Scientist: The target is a Lachnospiraceae protein annotated as a carbonic anhydrase or acetyltransferase of the isoleucine patch superfamily: MREPVIDKKAYIAKSADVCGDVTIGPMCSVWNHATIRGDRDSITIGEGSNIQDNAVVHEEKGLPVTIGKYVTVGHSAIVHGSFVDDYTLIGMHATIMNGCHIGKNCIIGAGALVTENTVIPDDSLVLGMPAKVVKKVSDEQKAHFKENAMRYVQEAMELLED

The starting binder is a nanobody: EVQLVESGGGLVQPGGSLRLSCAASGSITNILHMAWYRQAPGKGRELVAGIWSTGHTVYADSVKGRFTISRDNAKNTLYLQMNSLRPEDTAVYYCAFAIRDRPLPKLYRYWGQGTLVTVSS

Here is the predicted structure of the unmutated complex.
């Protein structure tokens, strides 16, 4: 099992479990009891992304996880074997199943189940179980959730200074 | 300095077919995902189809059953077979490669310059 490559400007909570072929970019934060396990393929997490408490990021052989920049993976969310583009928010308790491609600036609602091999277009608000695109994300919502991601960056940088 | 070059675009009547190709100008290693995107006039760029390095594919709902993404493993060449074309498929089509970059991860590192597909009578 390869060892993770974690940028020195990434905050990893002591209780988080990051193992295997995992690359974590600068200004990322991985919070309490999150599990990021790259033992079957690989996991790549881009600049400024946050993986919140109890979230799970895991992959399958042939289906690496790729998470873009300034992505939020909410509390207890699951991102499995999928591609998540920049600035997207994965709501708490949401599940992204294998082979999904989630576009930029999406909001995946709390508790949503995005079933296997689903494409979610950019700027989509997605709700439900099974998840459906219900409307476009507004510019105001995009700005709000980008600000939320930046708050996690600021908190991570402060924790790294200590 | 690797570049992606798309080819195969053109003018076609509704119901027709085109095959797009995307070739790299040099060697690219550690490819995780390859995709075709398109951008119609006045619209944002949207994913058309993606393929992972092991052959798993994903398609936008609007093209399922009509388009097929594939790759030539030996040549790092990406293809898009477009059948039953409709006027709403008119767009500039771009290919993009996501690679594993261990020191500094990036989502899509390489983009082509695009090839125009026009579907009209």
């Amino acid at each position: 099992m390869r060892e993770p490559v974690i940028d020195k400007k990434a905050y990893i909570a002591k209780s988080a479990d990051v193992c295997g072929d995992v690359t974590i970019g600068p200004m990322c934060s991985v919070w309490n009891h999150a599990t990021i396990r790259g033992d079957r393929d690989s996991i790549t997490i881009g600049e400024g992304s946050n993986i919140q408490d109890n979230a799970v990021v895991h992959e399958e052989k042939g289906l690496p996880v790729t998470i873009g920049k300034y992505v939020t993976v909410g509390h207890s969310a699951i991102v499995h074997g999928s591609f998540v583009d920049d600035y997207t928010l994965i709501g708490m308790h949401a599940t992204i199943m294998n082979g999904c491609h989630i576009g930029k600036n999406c909001i995946i609602g709390a508790g949503a189940l995005v079933t296997e091999n689903t494409v979610i277009p950019d700027d989509s608000l997605v709700l439900g179980m099974p998840a459906k695109v219900v409307k476009k994300v507004s510019d105001e919502q995009k700005a709000h959730f980008k600000e939320n991601a930046m708050r996690y960056v600021q908190e991570a940088m402060e924790l790294l200074e200590d | 300095e690797v570049q992606l070059v798309e080819s195969g675009g053109g003018l076609v009547q509704p119901g027709g077919s085109l095959r797009l190709s995307c070739a790299a100008s040099g060697s690219i290693t550690n490819i995780l995902h390859m995709a075709w995107y398109r951008q119609a006039p006045g619209k944002g760029r949207e994913l058309v189809a993606g393929i992972w390095s092991t052959g798993h594919t994903v398609y936008a709902d609007s093209v399922k059953g009509r388009f097929t993404i594939s790759r030539d493993n030996a040549k790092n060449t990406l293809y898009l077979q477009m059948n039953s074309l409709r006027p709403e498929d008119t767009a500039v089509y771009y290919c993009a490669f996501a690679i594993r970059d261990r020191p500094l991860p990036k989502l899509y590192r390489y983009w082509g310059q695009g090839t125009l597909v026009t579907v009209s009578s």

Where does it sit?

Colleague: Across several strands and loops. CDR3 reaches target D21, T23 and D85, CDR2 covers target G62 through P64, and CDR1 meets target F83 and H101. Numbering runs sequentially along each chain, without an antibody scheme. All structures and binding effects here are computed estimates that await experimental confirmation.

Scientist: Would Y59R+R100L+Y108Q in the binder be a gain or a loss?

Colleague: A large predicted loss. In the baseline, our best design so far, binder R100 forms a salt bridge with target D21 and a hydrogen bond with target T23, while binder Y108 engages target F83 and H101. Binder Y59 only grazes the target. The variant has no reliable placement, so blaming the loss of those contacts is an inference.

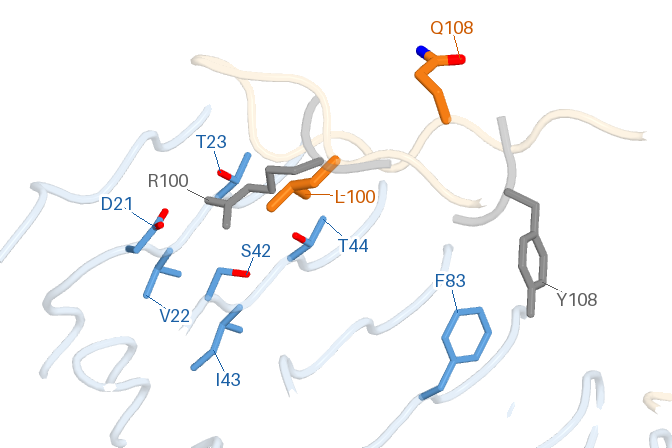
R100L+Y108Q overlaid on the baseline pose near target D21, T23 and F83, with old side chains gray, new ones orange and target residues blue. In every panel, a dashed line is a polar contact in that particular model; some don't hold up in repeat predictions, and the text doesn't count them.

Scientist: If H56F+R100P+Y108R were built, would it beat the baseline?

Colleague: Probably not; it is predicted to fall far short, with no convincing pose. Binder H56 normally rests against target L63, which phenylalanine might tolerate. But proline cannot pair with target D21, and arginine may suit target F83 less well than tyrosine does.

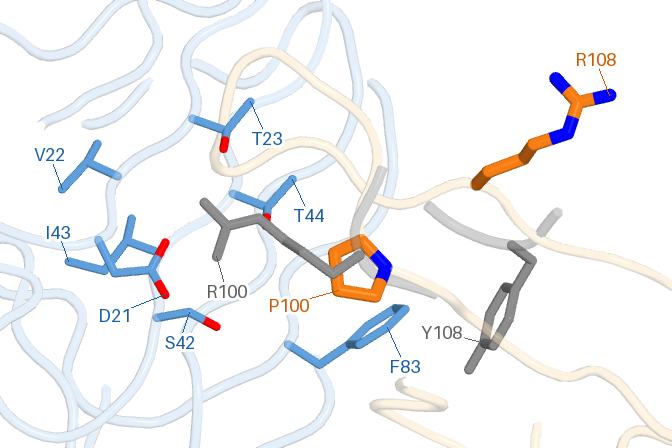
R100P+Y108R overlaid on the baseline pose near target D21, T23 and F83.

Scientist: Is binding enhanced by V58I+P105V+L107F?

Colleague: Yes, greatly enhanced in the prediction, and this becomes the baseline. Binder I58 adds target C100 to its contacts. Binder V105 keeps target T23 but trades target G25 and T44 for V5 and D7. Binder F107 lies against target T44 and T66, leaving target F83 and D85, which binder R109 now engages through packing and a salt bridge. Binder Y108 loses its contacts. Removing proline may let the loop resettle, though this variant alone cannot assign credit.

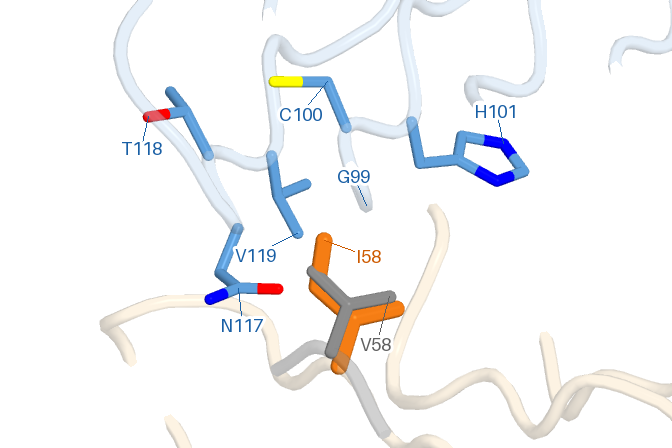
V58I beside target C100, N117 and V119.

Scientist: Is I58V+F107L predicted to be the better binder?

Colleague: Yes, predicted better, so it is carried forward. Binder V58 gives up target C100, binder L107 returns to target F83 and D85, and binder L32 regains target P64. Both substitutions are reversions, leaving P105V as the only difference from the start. That valine therefore accounts for the improvement so far, and the bulkier pair is unnecessary.

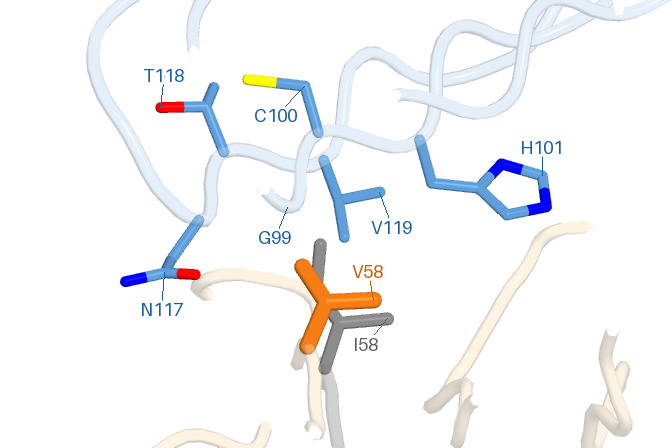
I58V beside target C100, N117 and V119.

Scientist: True or false: H33F would boost affinity.

Colleague: True, predicted affinity goes up, giving a new baseline. Binder F33 touches target F83 and H101 just as histidine does, and binder Y37 now also packs against target H101, although binder R100 loses its hydrogen bonds to target T23 and T44. A less polar side chain plausibly suits this aromatic patch better.

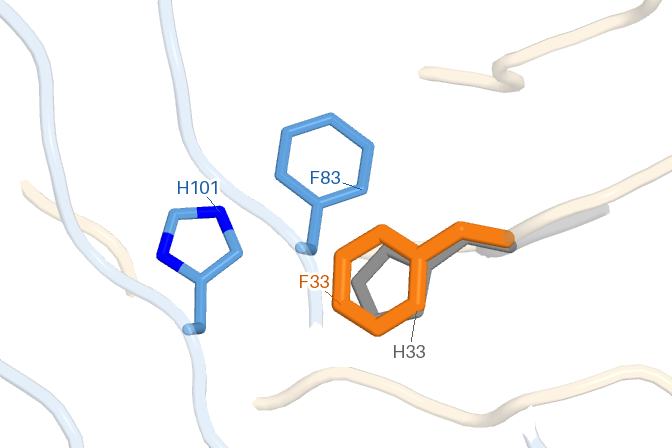
H33F beside target F83 and H101.

Scientist: Does binding rise after W52L+V58M?

Colleague: No, computed binding falls steeply, and the variant cannot be placed with confidence. Binder W52 spans target L63, P64 and G99, while binder V58 fits against target N117 and V119. Leucine may cover too little of the first surface, or methionine may crowd the second.

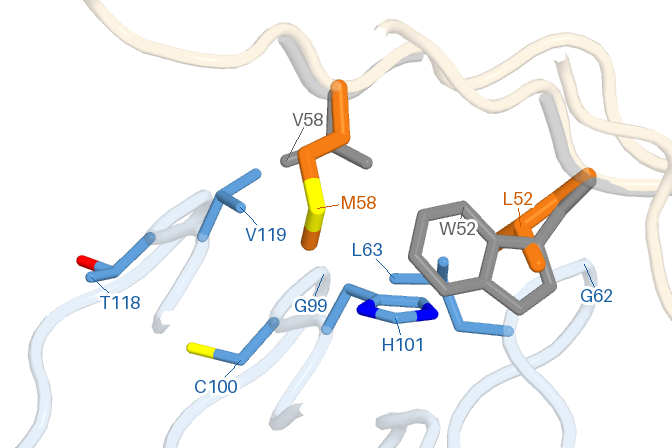
W52L+V58M overlaid on the baseline pose near target L63, G99 and V119.

Scientist: Would H56R+Y59N be a gain or a loss?

Colleague: Neither, by prediction, so the baseline stays. Like histidine, binder R56 leans on target L63 and hydrogen-bonds to target N117. Binder position 59 only brushes target V119 with either side chain, which may explain the tolerance.

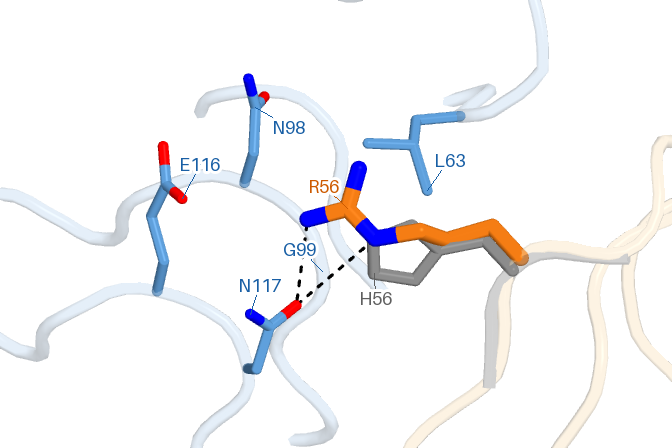
H56R beside target L63 and N117.

Scientist: Assuming V58R+R102S+R109V were built, would it beat the baseline?

Colleague: Probably not; it is expected to fall far short, and no dependable pose emerges. Binder R102 pairs with target D21 and hydrogen-bonds to the backbone of target E3, while binder R109 pairs with target D85. Serine and valine cannot make those salt bridges, and V58R would bring charge beside nonpolar target V119. Any of these could contribute.

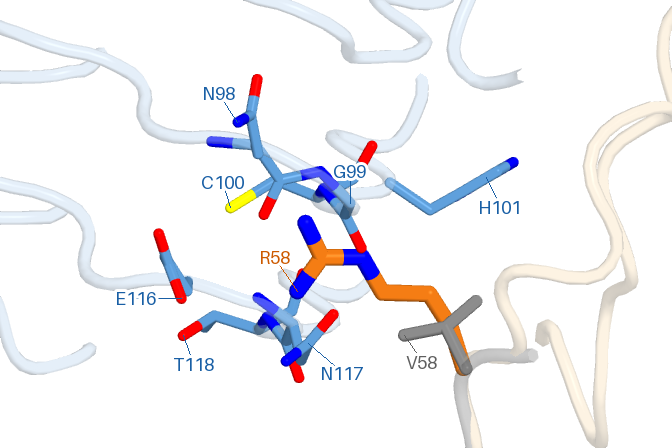
V58R overlaid on the baseline pose near target C100, E116 and N117.

Scientist: Is binding enhanced by H56S+R100H+R102T?

Colleague: No, modelled binding is sharply diminished, with the placement uncertain. Both binder arginines that pair with target D21 disappear, and serine may be too short to reach target L63 and N117. Those arginines also sit near positively charged target R2, but any relief from repulsion seems insufficient to compensate.

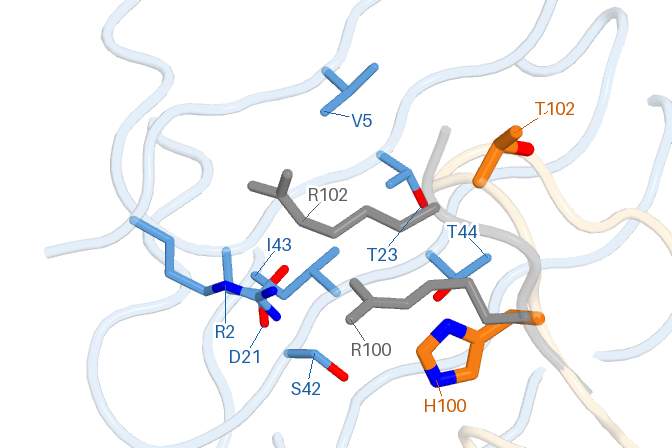
R100H+R102T overlaid on the baseline pose near target R2, D21 and T23.

Scientist: Is F33L+T54S+P103A predicted to be the better binder?

Colleague: Yes, predicted better, and it takes over as the baseline. Binder L33 keeps target F83 while releasing target H101. Binder S54 preserves threonine's hydrogen bond to the backbone of target G62. Binder P103 scarcely reaches target V5, and alanine makes no lasting contact. The contacts don't explain the gain or single out a substitution.

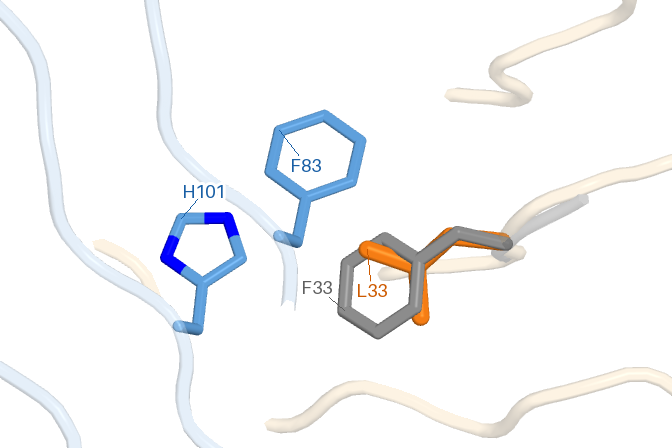
F33L beside target F83 and H101.

Scientist: True or false: L33S+L107Q would boost affinity.

Colleague: False; predicted affinity goes down. Binder S33 hardly reaches target F83. Binder L107 rests on target T44 and T66 in this baseline; glutamine keeps the former and adds a hydrogen bond to the backbone of target I67. Binder L32 and A98 also lose their packing. The new bond apparently cannot repay the lost nonpolar contact.

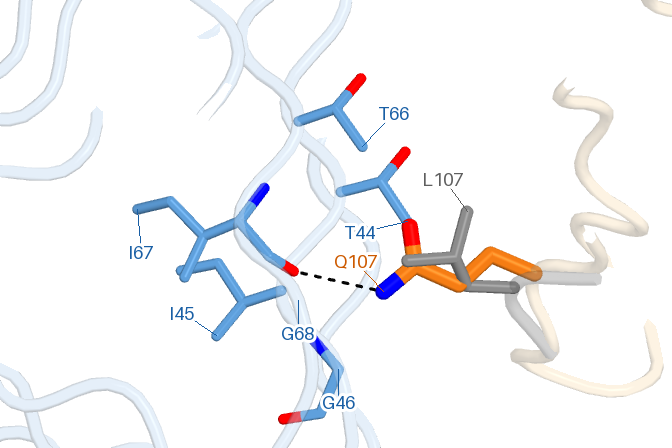
L107Q beside target T44, T66 and I67.

Scientist: Does binding rise after H56R alone?

Colleague: No, it stays flat in the prediction, and histidine is retained. Arginine keeps contact with target L63 and exchanges the hydrogen bond to target N117 for a salt bridge with target E60. That looks like an even trade: an added charge pair need not help.

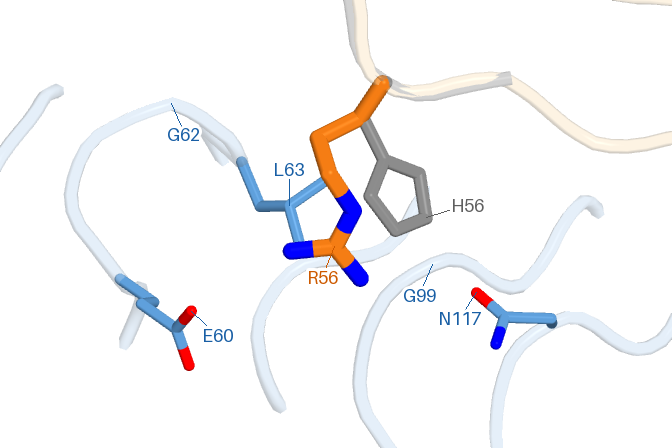
H56R beside target E60, L63 and N117.

Scientist: Would L33N+Y59F+R100W be a gain or a loss?

Colleague: A heavy predicted loss, without a trustworthy pose. Asparagine would put a polar group against target F83, and tryptophan offers bulk but no charge to target D21. Either seems a likelier cause than the change at peripheral binder position 59.

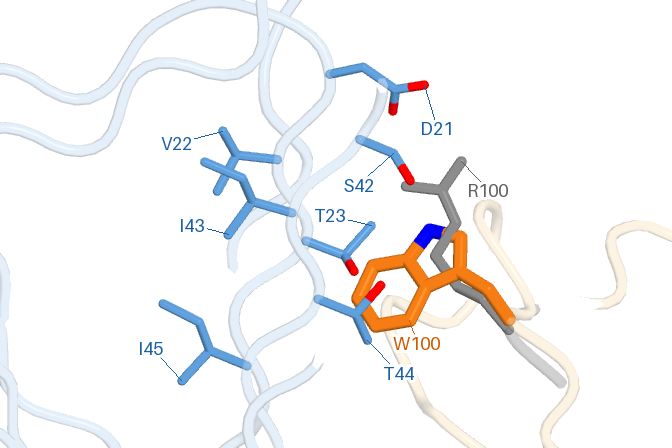
R100W overlaid on the baseline pose near target D21, T23 and T44.

Scientist: If W52L+H56K+L107I were built, would it beat the baseline?

Colleague: Probably not; predicted binding is far weaker and the pose unresolved. Tryptophan's broad contact with target L63, P64 and G99 is again at stake. However, lysine could also disturb the bond to target N117, and isoleucine the fit against target T44 and T66.

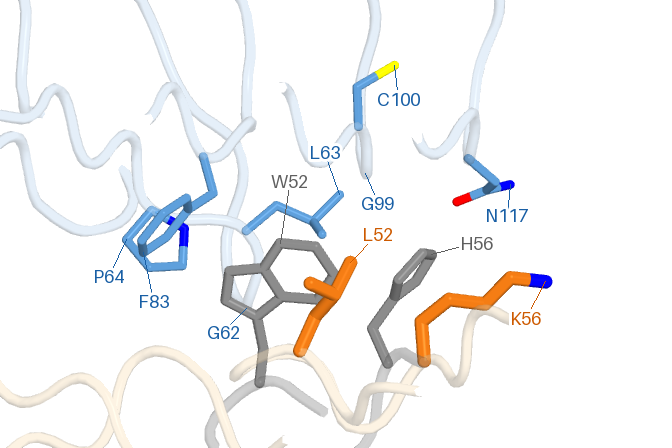
W52L+H56K beside target L63, P64 and N117.

Scientist: Is binding enhanced by L32F+S54F+R100F?

Colleague: No, it is predicted to be greatly diminished, with no clear binding position. Binder L32 lies against target T44 and T66, and binder S54 against target G62, where large rings may not fit. Phenylalanine also lacks serine's hydroxyl and the charge that pairs binder R100 with target D21.

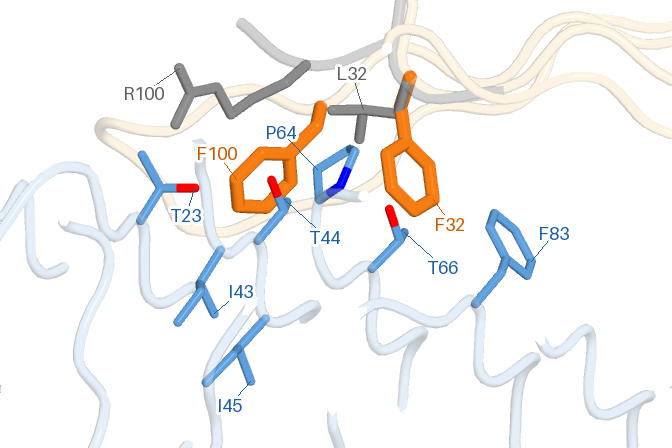
L32F+R100F overlaid on the baseline pose near target T23, T44 and T66.

Scientist: Which design is best overall?

Colleague: The one carrying H33L+T54S+P103A+P105V, predicted to bind far better than the start, with a confidently modelled interface: EVQLVESGGGLVQPGGSLRLSCAASGSITNILLMAWYRQAPGKGRELVAGIWSSGHTVYADSVKGRFTISRDNAKNTLYLQMNSLRPEDTAVYYCAFAIRDRALVKLYRYWGQGTLVTVSS

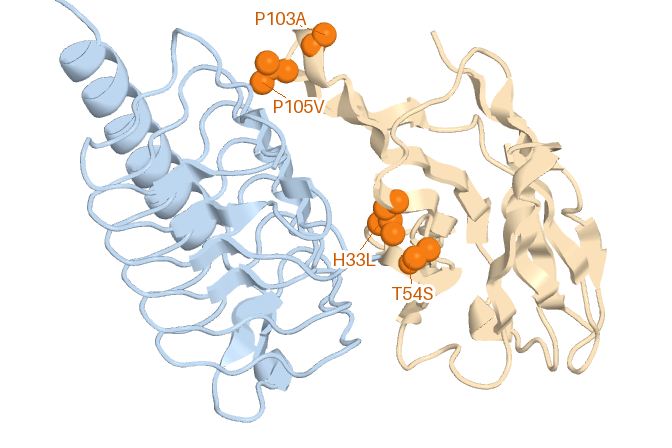
The final complex, with the target pale blue, the binder pale orange and side chains that differ from the start as orange spheres.

Scientist: What does this target want from a binder?

Colleague: The predictions favor nonpolar packing flanked by salt bridges. The clearest evidence supports valine at binder 105, against target V5, T23 and I24, and a hydrophobic residue at binder 33, against target F83. The favored design also places binder L32 and L107 on target T44 and T66, binder W52 over target L63 and P64, and binder V58 against target V119. A small hydroxyl side chain at binder 54 meets target G62, while framework Y37 and L47 hold target H101. For charge, binder R100 and R102 pair with target D21, and binder R109 with target D85. Binder 56 accepts histidine or arginine.

The predictions disfavor variants that replace those three arginines, shrink binder W52, or turn binder L33 and L107 polar, though each warning rests on substitutions made in combination.